The target is a DUF1579 domain-containing protein from Pseudomonadota.

Target sequence: MGNAQNRSETVPVACPQALDVTALHLYGAWQARWDGVSEAATLTLGRSEDHPDGLRGTIRRPAGQSPAQALVAGDVDNGAFTLEESIDGRAISATWSGSFADQACGKEIRGTWTDTATRIERAFVLRKQPGWQ

Starting minibinder sequence: QKIKEIFEEFIKSVTSSDPLKAYEDFRKKVRKVLKEMNLTPEEQAKYMAKARKLAEEYLAELKQ

In silico complex, binder last:
Amino acid sequence: MGNAQNRSETVPVACPQALDVTALHLYGAWQARWDGVSEAATLTLGRSEDHPDGLRGTIRRPAGQSPAQALVAGDVDNGAFTLEESIDGRAISATWSGSFADQACGKEIRGTWTDTATRIERAFVLRKQPGWQ
Amino acid sequence: QKIKEIFEEFIKSVTSSDPLKAYEDFRKKVRKVLKEMNLTPEEQAKYMAKARKLAEEYLAELKQ
Repeated sequence: MGNAQNRSETVPVACPQALDVTALHLYGAWQARWDGVSEAATLTLGRSEDHPDGLRGTIRRPAGQSPAQALVAGDVDNGAFTLEESIDGRAISATWSGSFADQACGKEIRGTWTDTATRIERAFVLRKQPGWQ
Repeated sequence: QKIKEIFEEFIKSVTSSDPLKAYEDFRKKVRKVLKEMNLTPEEQAKYMAKARKLAEEYLAELKQ
């Protein structure tokens, strides 16, 4: 009888400490919340083809929020999470800088989101959602 | 200065059609320099954040 096909489990530590988080730990869907903003957005992160240690993805906000969708690129290094948003791929619309919560296994990131045009800063929390694979 | 050269490359690239790649390249190059400086992980993150903020401020000044 065949078991579930779980052969592709990679070797990264299942619960990394903040300084040991790698890009592989961050692939998947994240709920994004900002201080002063009632609705959450969904951030989806995957591997960057241009930089194997980097992140690429999208962020989607609920209908009626702006921007509704944007491209993102970022990375993690030495416990620091960074991300840039671009609505159209031609200009950066926002930046994110954060760190990983203690004892959260790399699944909770907190920091500052900055709108590049207005320079307004908002605190954010990212929480990783259960993955499909 | 290595950082000045990296910064100039970033400015040239970010005004092209792929600003996300420009930031990716900038972060990678600055981090390589910082790792050569025998810094703690906290110092590396601090200086990387500072370098990113300066890049953002420079771009904002170009609009003026």

All structures and outcomes here are computed predictions, untested by experiment.

Which label fits the predicted effect of Glu24Asp + Lys28Glu + Lys35Glu + Arg52Leu on the starting binder: beneficial, detrimental, or neutral?

Prediction: Highly detrimental. The variant cannot be placed reliably on the target. Binder Arg52 originally pairs with target Glu84 and hydrogen-bonds to Ser97 and the Leu83 and Trp96 backbones, which leucine's side chain cannot do. The new glutamates may also be repelled by this acidic surface.

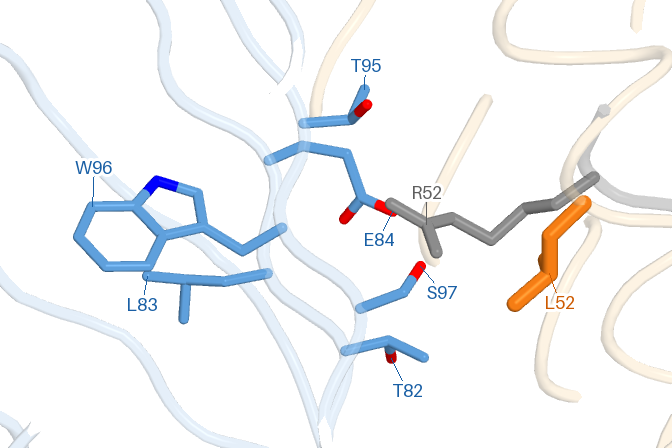
Arg52Leu, overlaid on the earlier pose, near target Leu83, Glu84, Trp96 and Ser97, with the old side chain gray, the new orange and target residues blue. The close-ups each come from a single predicted structure, whose polar contacts are dashed; the text follows the consensus of the predictions, so the two can differ.

Is Leu20Ala + Glu24Trp + Arg27Ile + Glu57Gln expected to bind more strongly or more weakly than the starting design?

Prediction: Far more weakly, with no dependable binding position. The variant shortens binder Leu20, which rests against target Leu71, Val72 and Ala73, and removes the arginine that pairs with target Asp75 and Glu84. Either loss could matter.

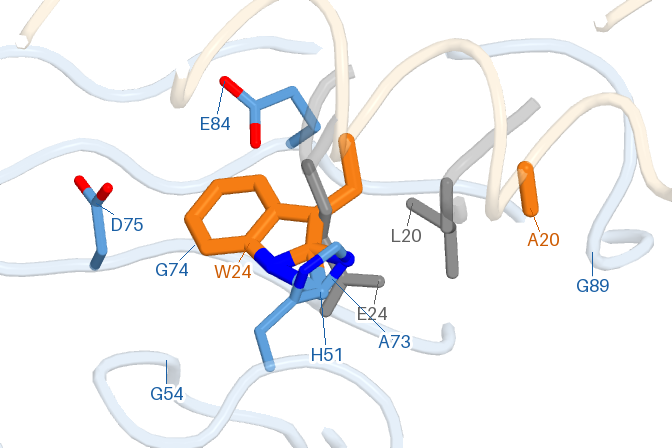
Glu24Trp and Leu20Ala near target His51, Ala73 and Glu84.

What is the expected affinity change for Pro19Val?

Prediction: An increase, and this becomes the best design so far. Valine keeps proline's contacts with the target loop from Gly89 to Ile92 and adds a backbone hydrogen bond to Gly89. Unlike proline, it has a backbone NH to donate, which plausibly explains the gain.

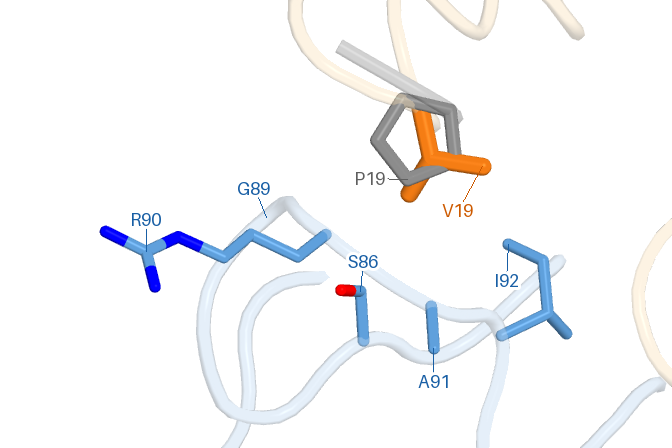
Pro19Val beside the target loop from Gly89 to Ile92.

Up, down, or flat: predicted binding after Lys35Glu + Gln44Glu + Leu59Pro + Lys63Glu?

Prediction: Down. Binder position 35 loses its salt bridge to target Asp77, while the new Glu44 brings a like charge near that aspartate, despite hydrogen-bonding to target Asn78. Proline may also distort the binder's third helix.

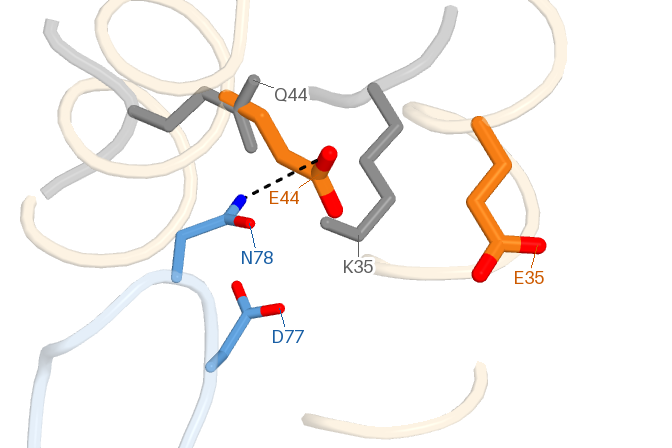
Gln44Glu and Lys35Glu near target Asp77 and Asn78.

Is Val19Phe + Arg27Val + Lys28Tyr + Glu57Trp predicted to be affinity-enhancing, affinity-reducing, or neutral?

Prediction: Strongly affinity-reducing. Binder Phe19 retains only target Arg90 as a partner, and the backbone bond to target Gly89 passes to binder Leu20, which leaves target Leu71 and Val72. The salt bridges from binder position 27 also vanish, so both disturbed packing and lost charge may contribute.

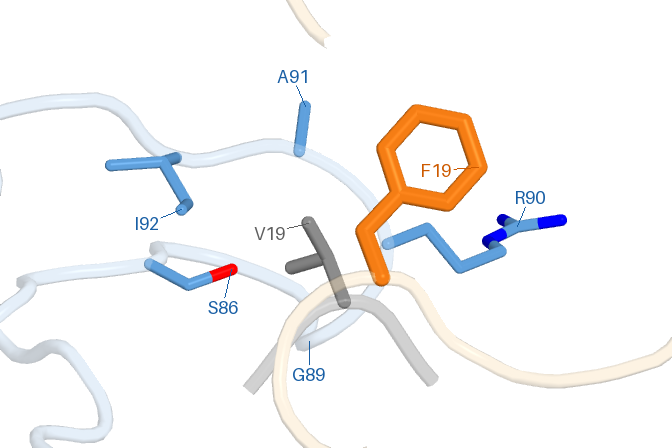
Val19Phe beside target Gly89, Arg90, Ala91 and Ile92.

Which label fits the modelled effect of Lys28Phe + Leu59Ile + Lys63Asn: beneficial, detrimental, or neutral?

Prediction: Beneficial, and all three replacements are kept. Where binder Lys28 meets only target His51, the broad phenylalanine ring also covers Asp53, Gly54 and Asp75. Binder Ile59 settles against target Ala91 and Ile92, and binder Asn63 hydrogen-bonds to the target's Arg90 backbone. Any of these could supply the gain.

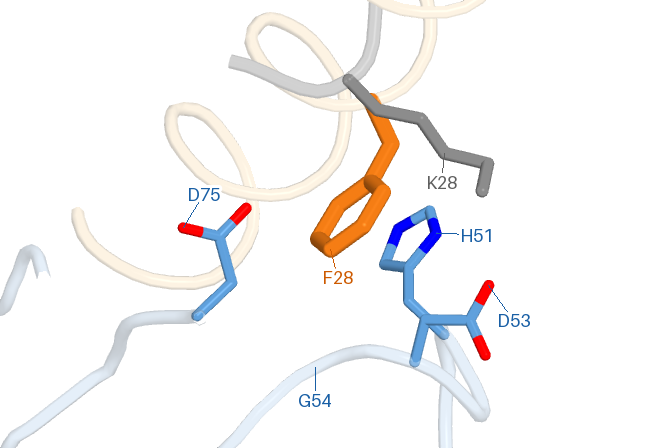
Lys28Phe with target His51, Asp53, Gly54 and Asp75.

Is Leu20Glu + Glu24Arg + Lys35His a stronger or weaker predicted binder than the best design so far?

Prediction: Much weaker, and the binder shifts position. Its Glu20 abandons leucine's hydrophobic patch and sits near target Glu84, a like charge. Binder Arg24 trades a salt bridge with target Arg56 for one with Asp50, while binder His35 only grazes target Asp77.

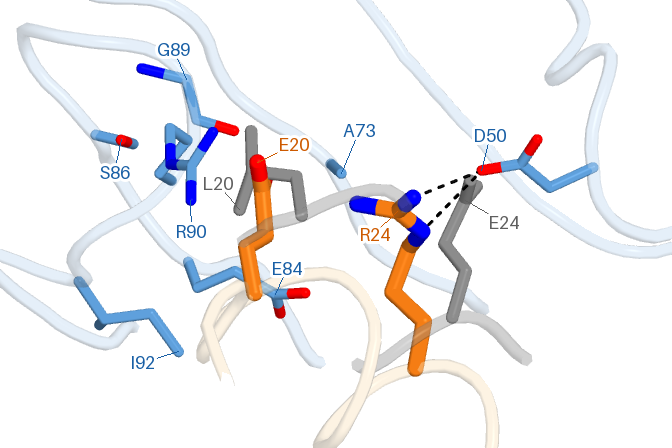
Leu20Glu and Glu24Arg near target Asp50, Glu84 and Arg90.

What affinity change is expected for Gln1Met + Thr15Lys + Glu24Val + Lys50Ala?

Prediction: An increase, and all four replacements carry forward. Of these binder positions, only 24 steadily touches the target. Valine gives up glutamate's bonds to target Ser48 and Arg56 but still lies against His51 and Ala73. Removing a negative charge near target Asp50 may help, though the other replacements could contribute too.

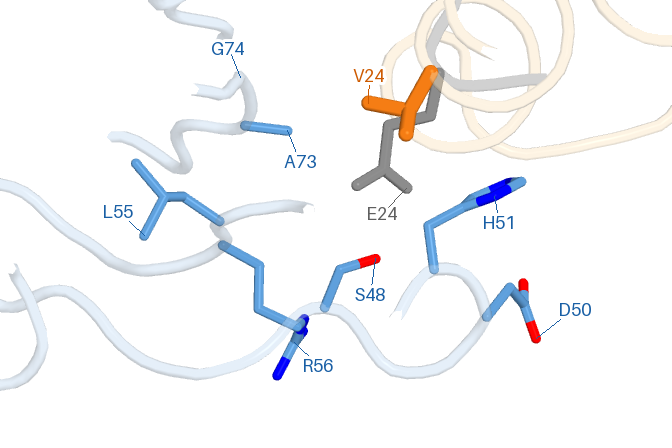
Glu24Val among target Ser48, Asp50, His51, Arg56 and Ala73.

Does computed binding go up, go down, or stay flat after Leu20Gln + Phe28Lys + Lys35Gln + Ile59Leu?

Prediction: Sharply down. Binder Gln20 puts a polar group on the hydrophobic patch and loses target Val72, while binder positions 35 and 59 keep only faint contacts. Binder Lys28 forms salt bridges with target Asp53 and Asp75, apparently too little compensation.

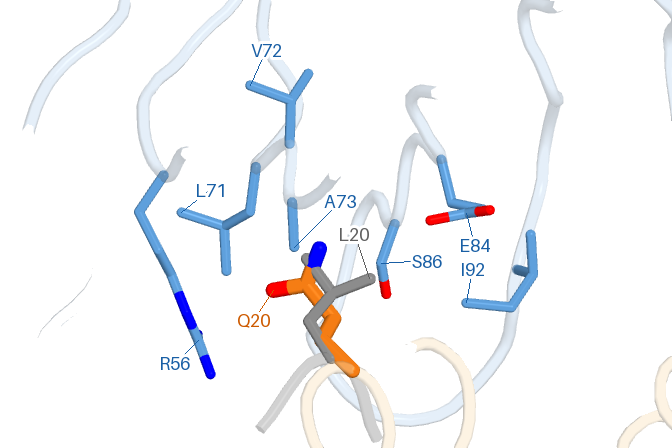
Leu20Gln near target Leu71, Val72, Ala73 and Ser86.

How does Asp18Glu + Arg27Pro + Arg31Ile + Arg52Lys classify in the model: affinity-enhancing, affinity-reducing, or neutral?

Prediction: Severely affinity-reducing, leaving the binder's placement uncertain. The variant removes arginines that pair with target Asp75, Asp77 and Glu84. Lysine keeps the charge at binder position 52 but probably cannot reproduce arginine's hydrogen bonds, and proline may break the binder's second helix.

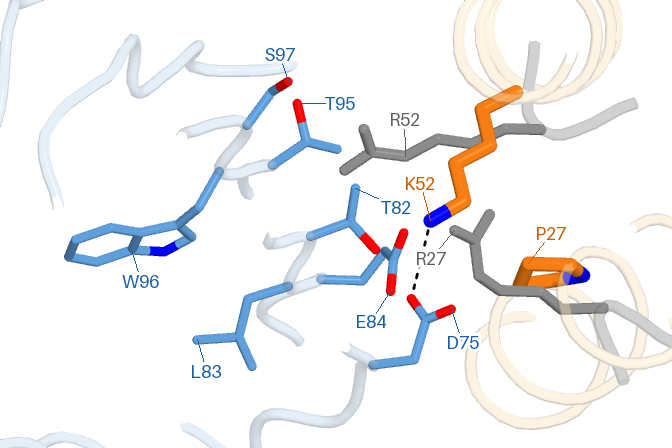
Arg52Lys and Arg27Pro near target Asp75, Thr82, Glu84 and Trp96.

Is Tyr23Leu + Thr40Ser + Pro41Ile expected to be beneficial, detrimental, or neutral?

Prediction: Detrimental. Binder Leu23 keeps target Glu84 and adds Ile92, binder Ile41 meets target Asn78 more fully, and binder Ser40 makes no lasting contact. These local changes do not explain the decline, although elsewhere binder Ile59 loses target Ala91.

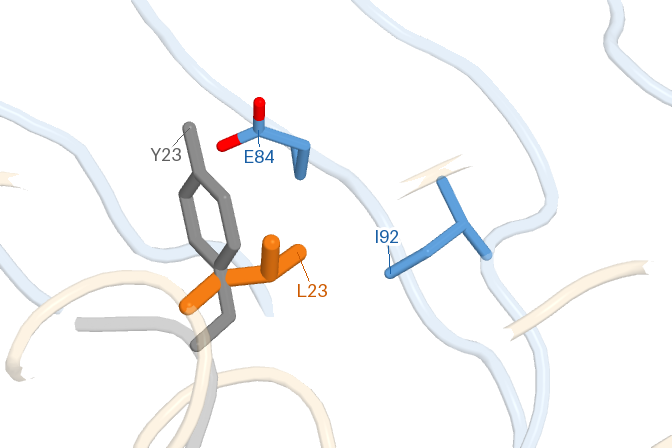
Tyr23Leu beside target Glu84 and Ile92.

Is Glu56Leu predicted to bind more strongly or more weakly than the best design so far?

Prediction: Neither; it is about on par and is not kept. Leucine removes a like charge beside target Glu84 and rests on Ile92 and Thr95 instead. Binder Val24 meanwhile loses target Ala73, so gains and losses may cancel.

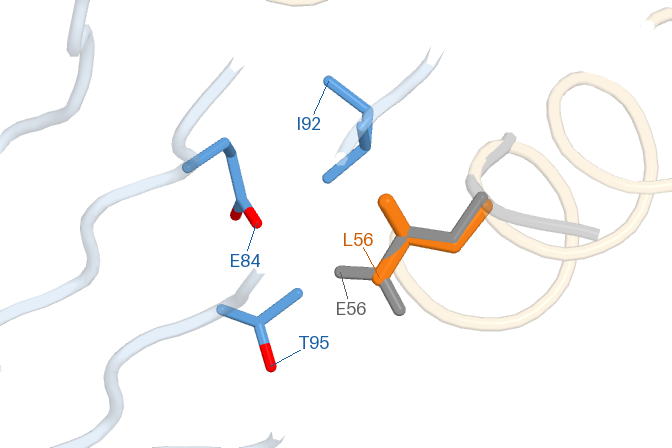
Glu56Leu with target Glu84, Ile92 and Thr95.

What is the expected affinity change for Pro41Ile alone?

Prediction: A large decrease. Isoleucine lies against target Asn78, which proline hardly reaches, but binder Val24 and Ile59 lose target Ala73 and Ala91, respectively. Proline may help set the start of the binder's third helix. The earlier combination containing Pro41Ile suffers less, suggesting that these effects do not simply add.

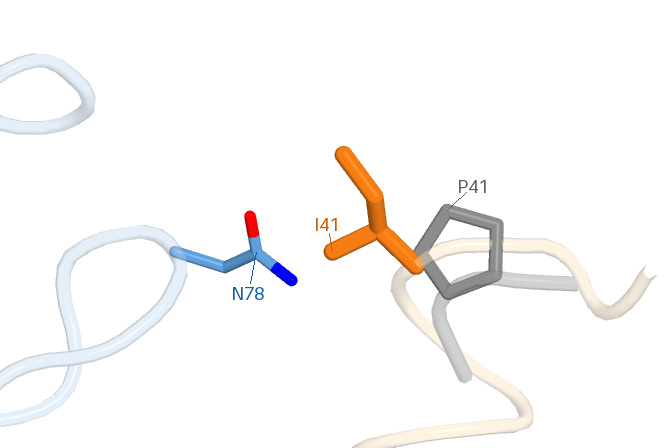
Pro41Ile beside target Asn78.

Up, down, or flat: modelled binding after Asp18Asn + Asp25Gln + Gln44Arg + Asn63Trp?

Prediction: Far down. Binder position 25 loses its hydrogen bond to target His51, and position 63 its bond to the target's Arg90 backbone. New links from binder Asn18 to target Gly89 and from binder Arg44 to target Asp77 do not rescue the variant.

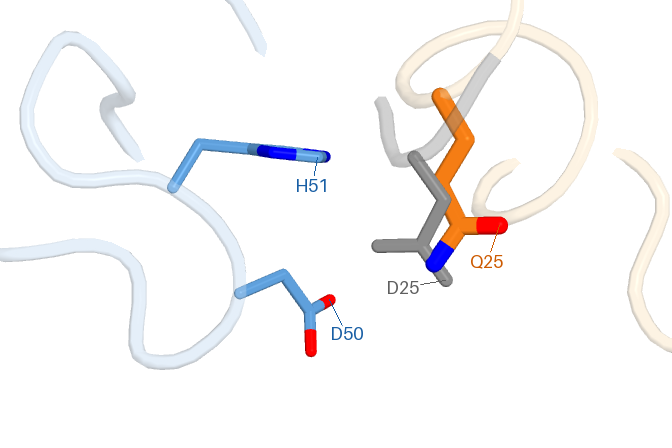
Asp25Gln near target Asp50 and His51.

Is Arg31Met computed to be affinity-enhancing, affinity-reducing, or neutral?

Prediction: Neutral, so arginine stays. Methionine gives up the salt bridges to target Asp75 and Asp77 but still leans on Asp77, which gains a hydrogen bond from binder Gln44. This charge appears dispensable, perhaps because binder Arg27 and Lys35 serve the same aspartates.

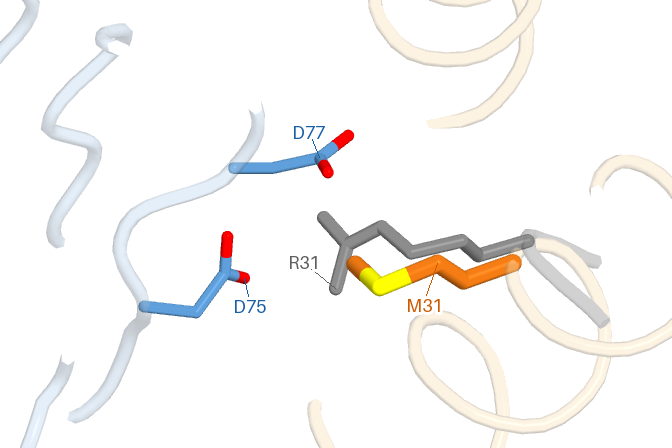
Arg31Met with target Asp75 and Asp77.

Which label suits the predicted effect of Val14Ala: beneficial, detrimental, or neutral?

Prediction: Highly detrimental. Neither side chain, in the binder's first helix, steadily touches the target. Yet binder Leu20 leaves target Leu71 and Val72 for Gly89, suggesting that valine supports the fold that positions the interface.

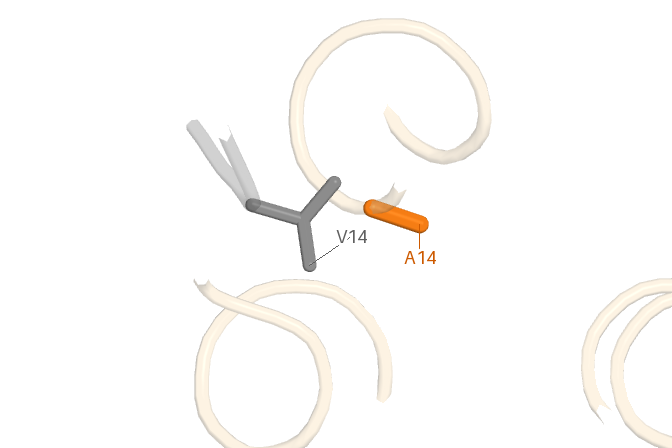
Val14Ala in the binder, with no target residue near enough to show.

Is Tyr23Leu alone a stronger or weaker predicted binder than the best design so far?

Prediction: Weaker. Leucine again adds target Ile92, but binder Arg27 loses its packing against target Asp75 and its hydrogen bond to Thr82, and binder Ile59 loses target Ala91. The larger tyrosine ring may hold neighboring side chains in place.

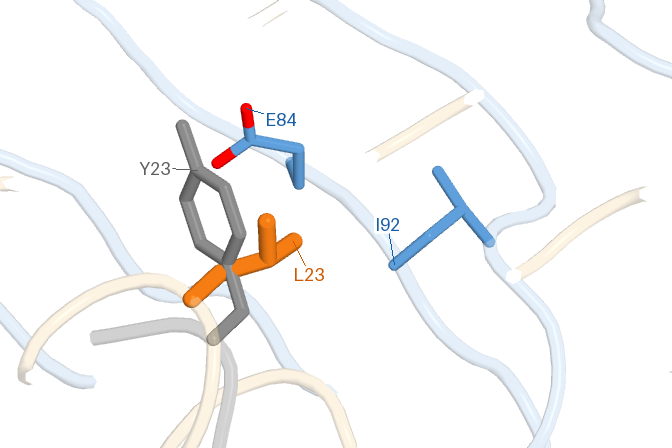
Tyr23Leu with target Glu84 and Ile92.

What affinity change is expected for Asp25Gly + Arg31Gln + Glu56Lys + Asn63Lys?

Prediction: A large decrease. Binder Lys56 gains a salt bridge to target Glu84, but hydrogen bonds to target His51 and Arg90 disappear, and binder Gln31 offers only a hydrogen bond to target Asp77 in place of salt bridges. Glycine may also loosen the binder's second helix.

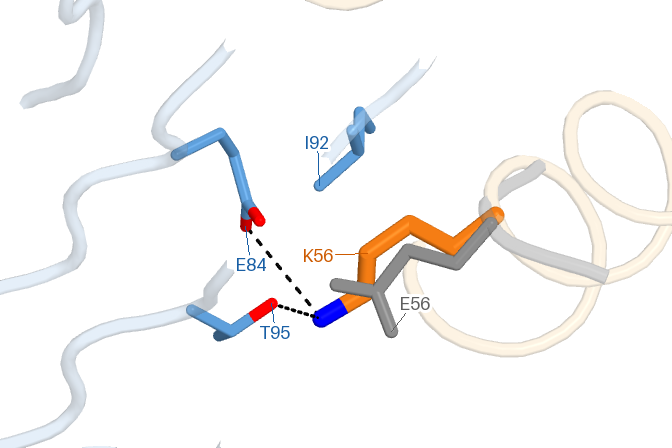
Glu56Lys near target Glu84, Ile92 and Thr95.

Up, down, or flat: predicted binding after Glu56Arg?

Prediction: Steeply down. Arginine turns a like-charge encounter with target Glu84 into a salt bridge, yet binder Arg52 loses its bond to the target's Leu83 backbone. Since leucine is tolerated here and the lysine-containing variant also fares badly, a positive charge may compete with binder Arg52 for the same glutamate.

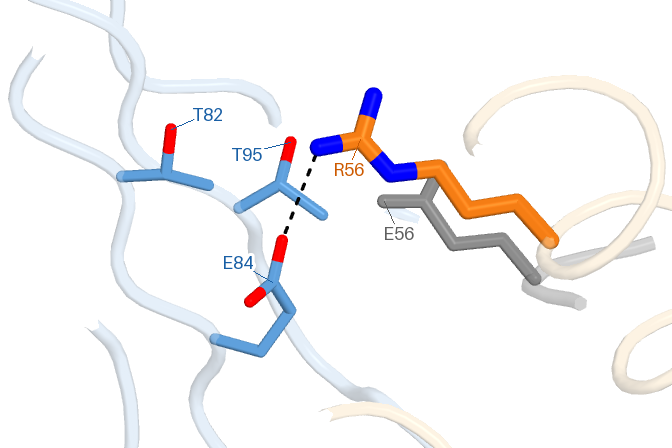
Glu56Arg with target Thr82, Glu84 and Thr95.

The best design overall carries Gln1Met + Thr15Lys + Pro19Val + Glu24Val + Lys28Phe + Lys50Ala + Leu59Ile + Lys63Asn. It is predicted to bind far better than the starting design, through a confidently modelled interface.

Final sequence: MKIKEIFEEFIKSVKSSDVLKAYVDFRFKVRKVLKEMNLTPEEQAKYMAAARKLAEEYIAELNQ

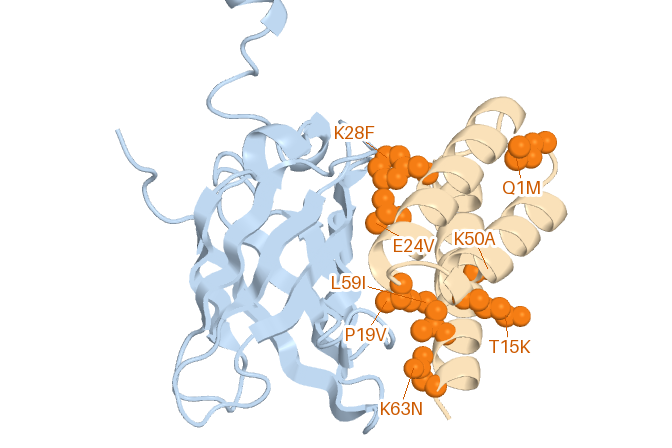
The final complex, with the target pale blue, the binder pale orange and side chains that differ from the start as orange spheres.

The predictions favor a binder whose second and third helices cover the target's strands and neighboring loops. On the binder, they favor valine at 19 for a backbone bond to target Gly89, leucine at 20 for the target's Leu71 to Ala73 patch, and tyrosine over leucine at 23. Small, nonpolar Val24, aromatic Phe28, branched Ile59 and hydrogen-bonding Asn63 also suit the binder, though each is supported only in combination.

The target's acidic Asp75, Asp77 and Glu84 are met by binder Arg27, Lys35 and Arg52. Every variant replacing one of these fares worse, always alongside other changes, whereas binder Arg31 can give way to methionine.

The predictions disfavor polar residues at binder position 20, added negative charge facing the acidic patch, and positive charge at 56. They also favor keeping binder Val14 and Pro41, which scarcely meet the target but probably shape the helices that do.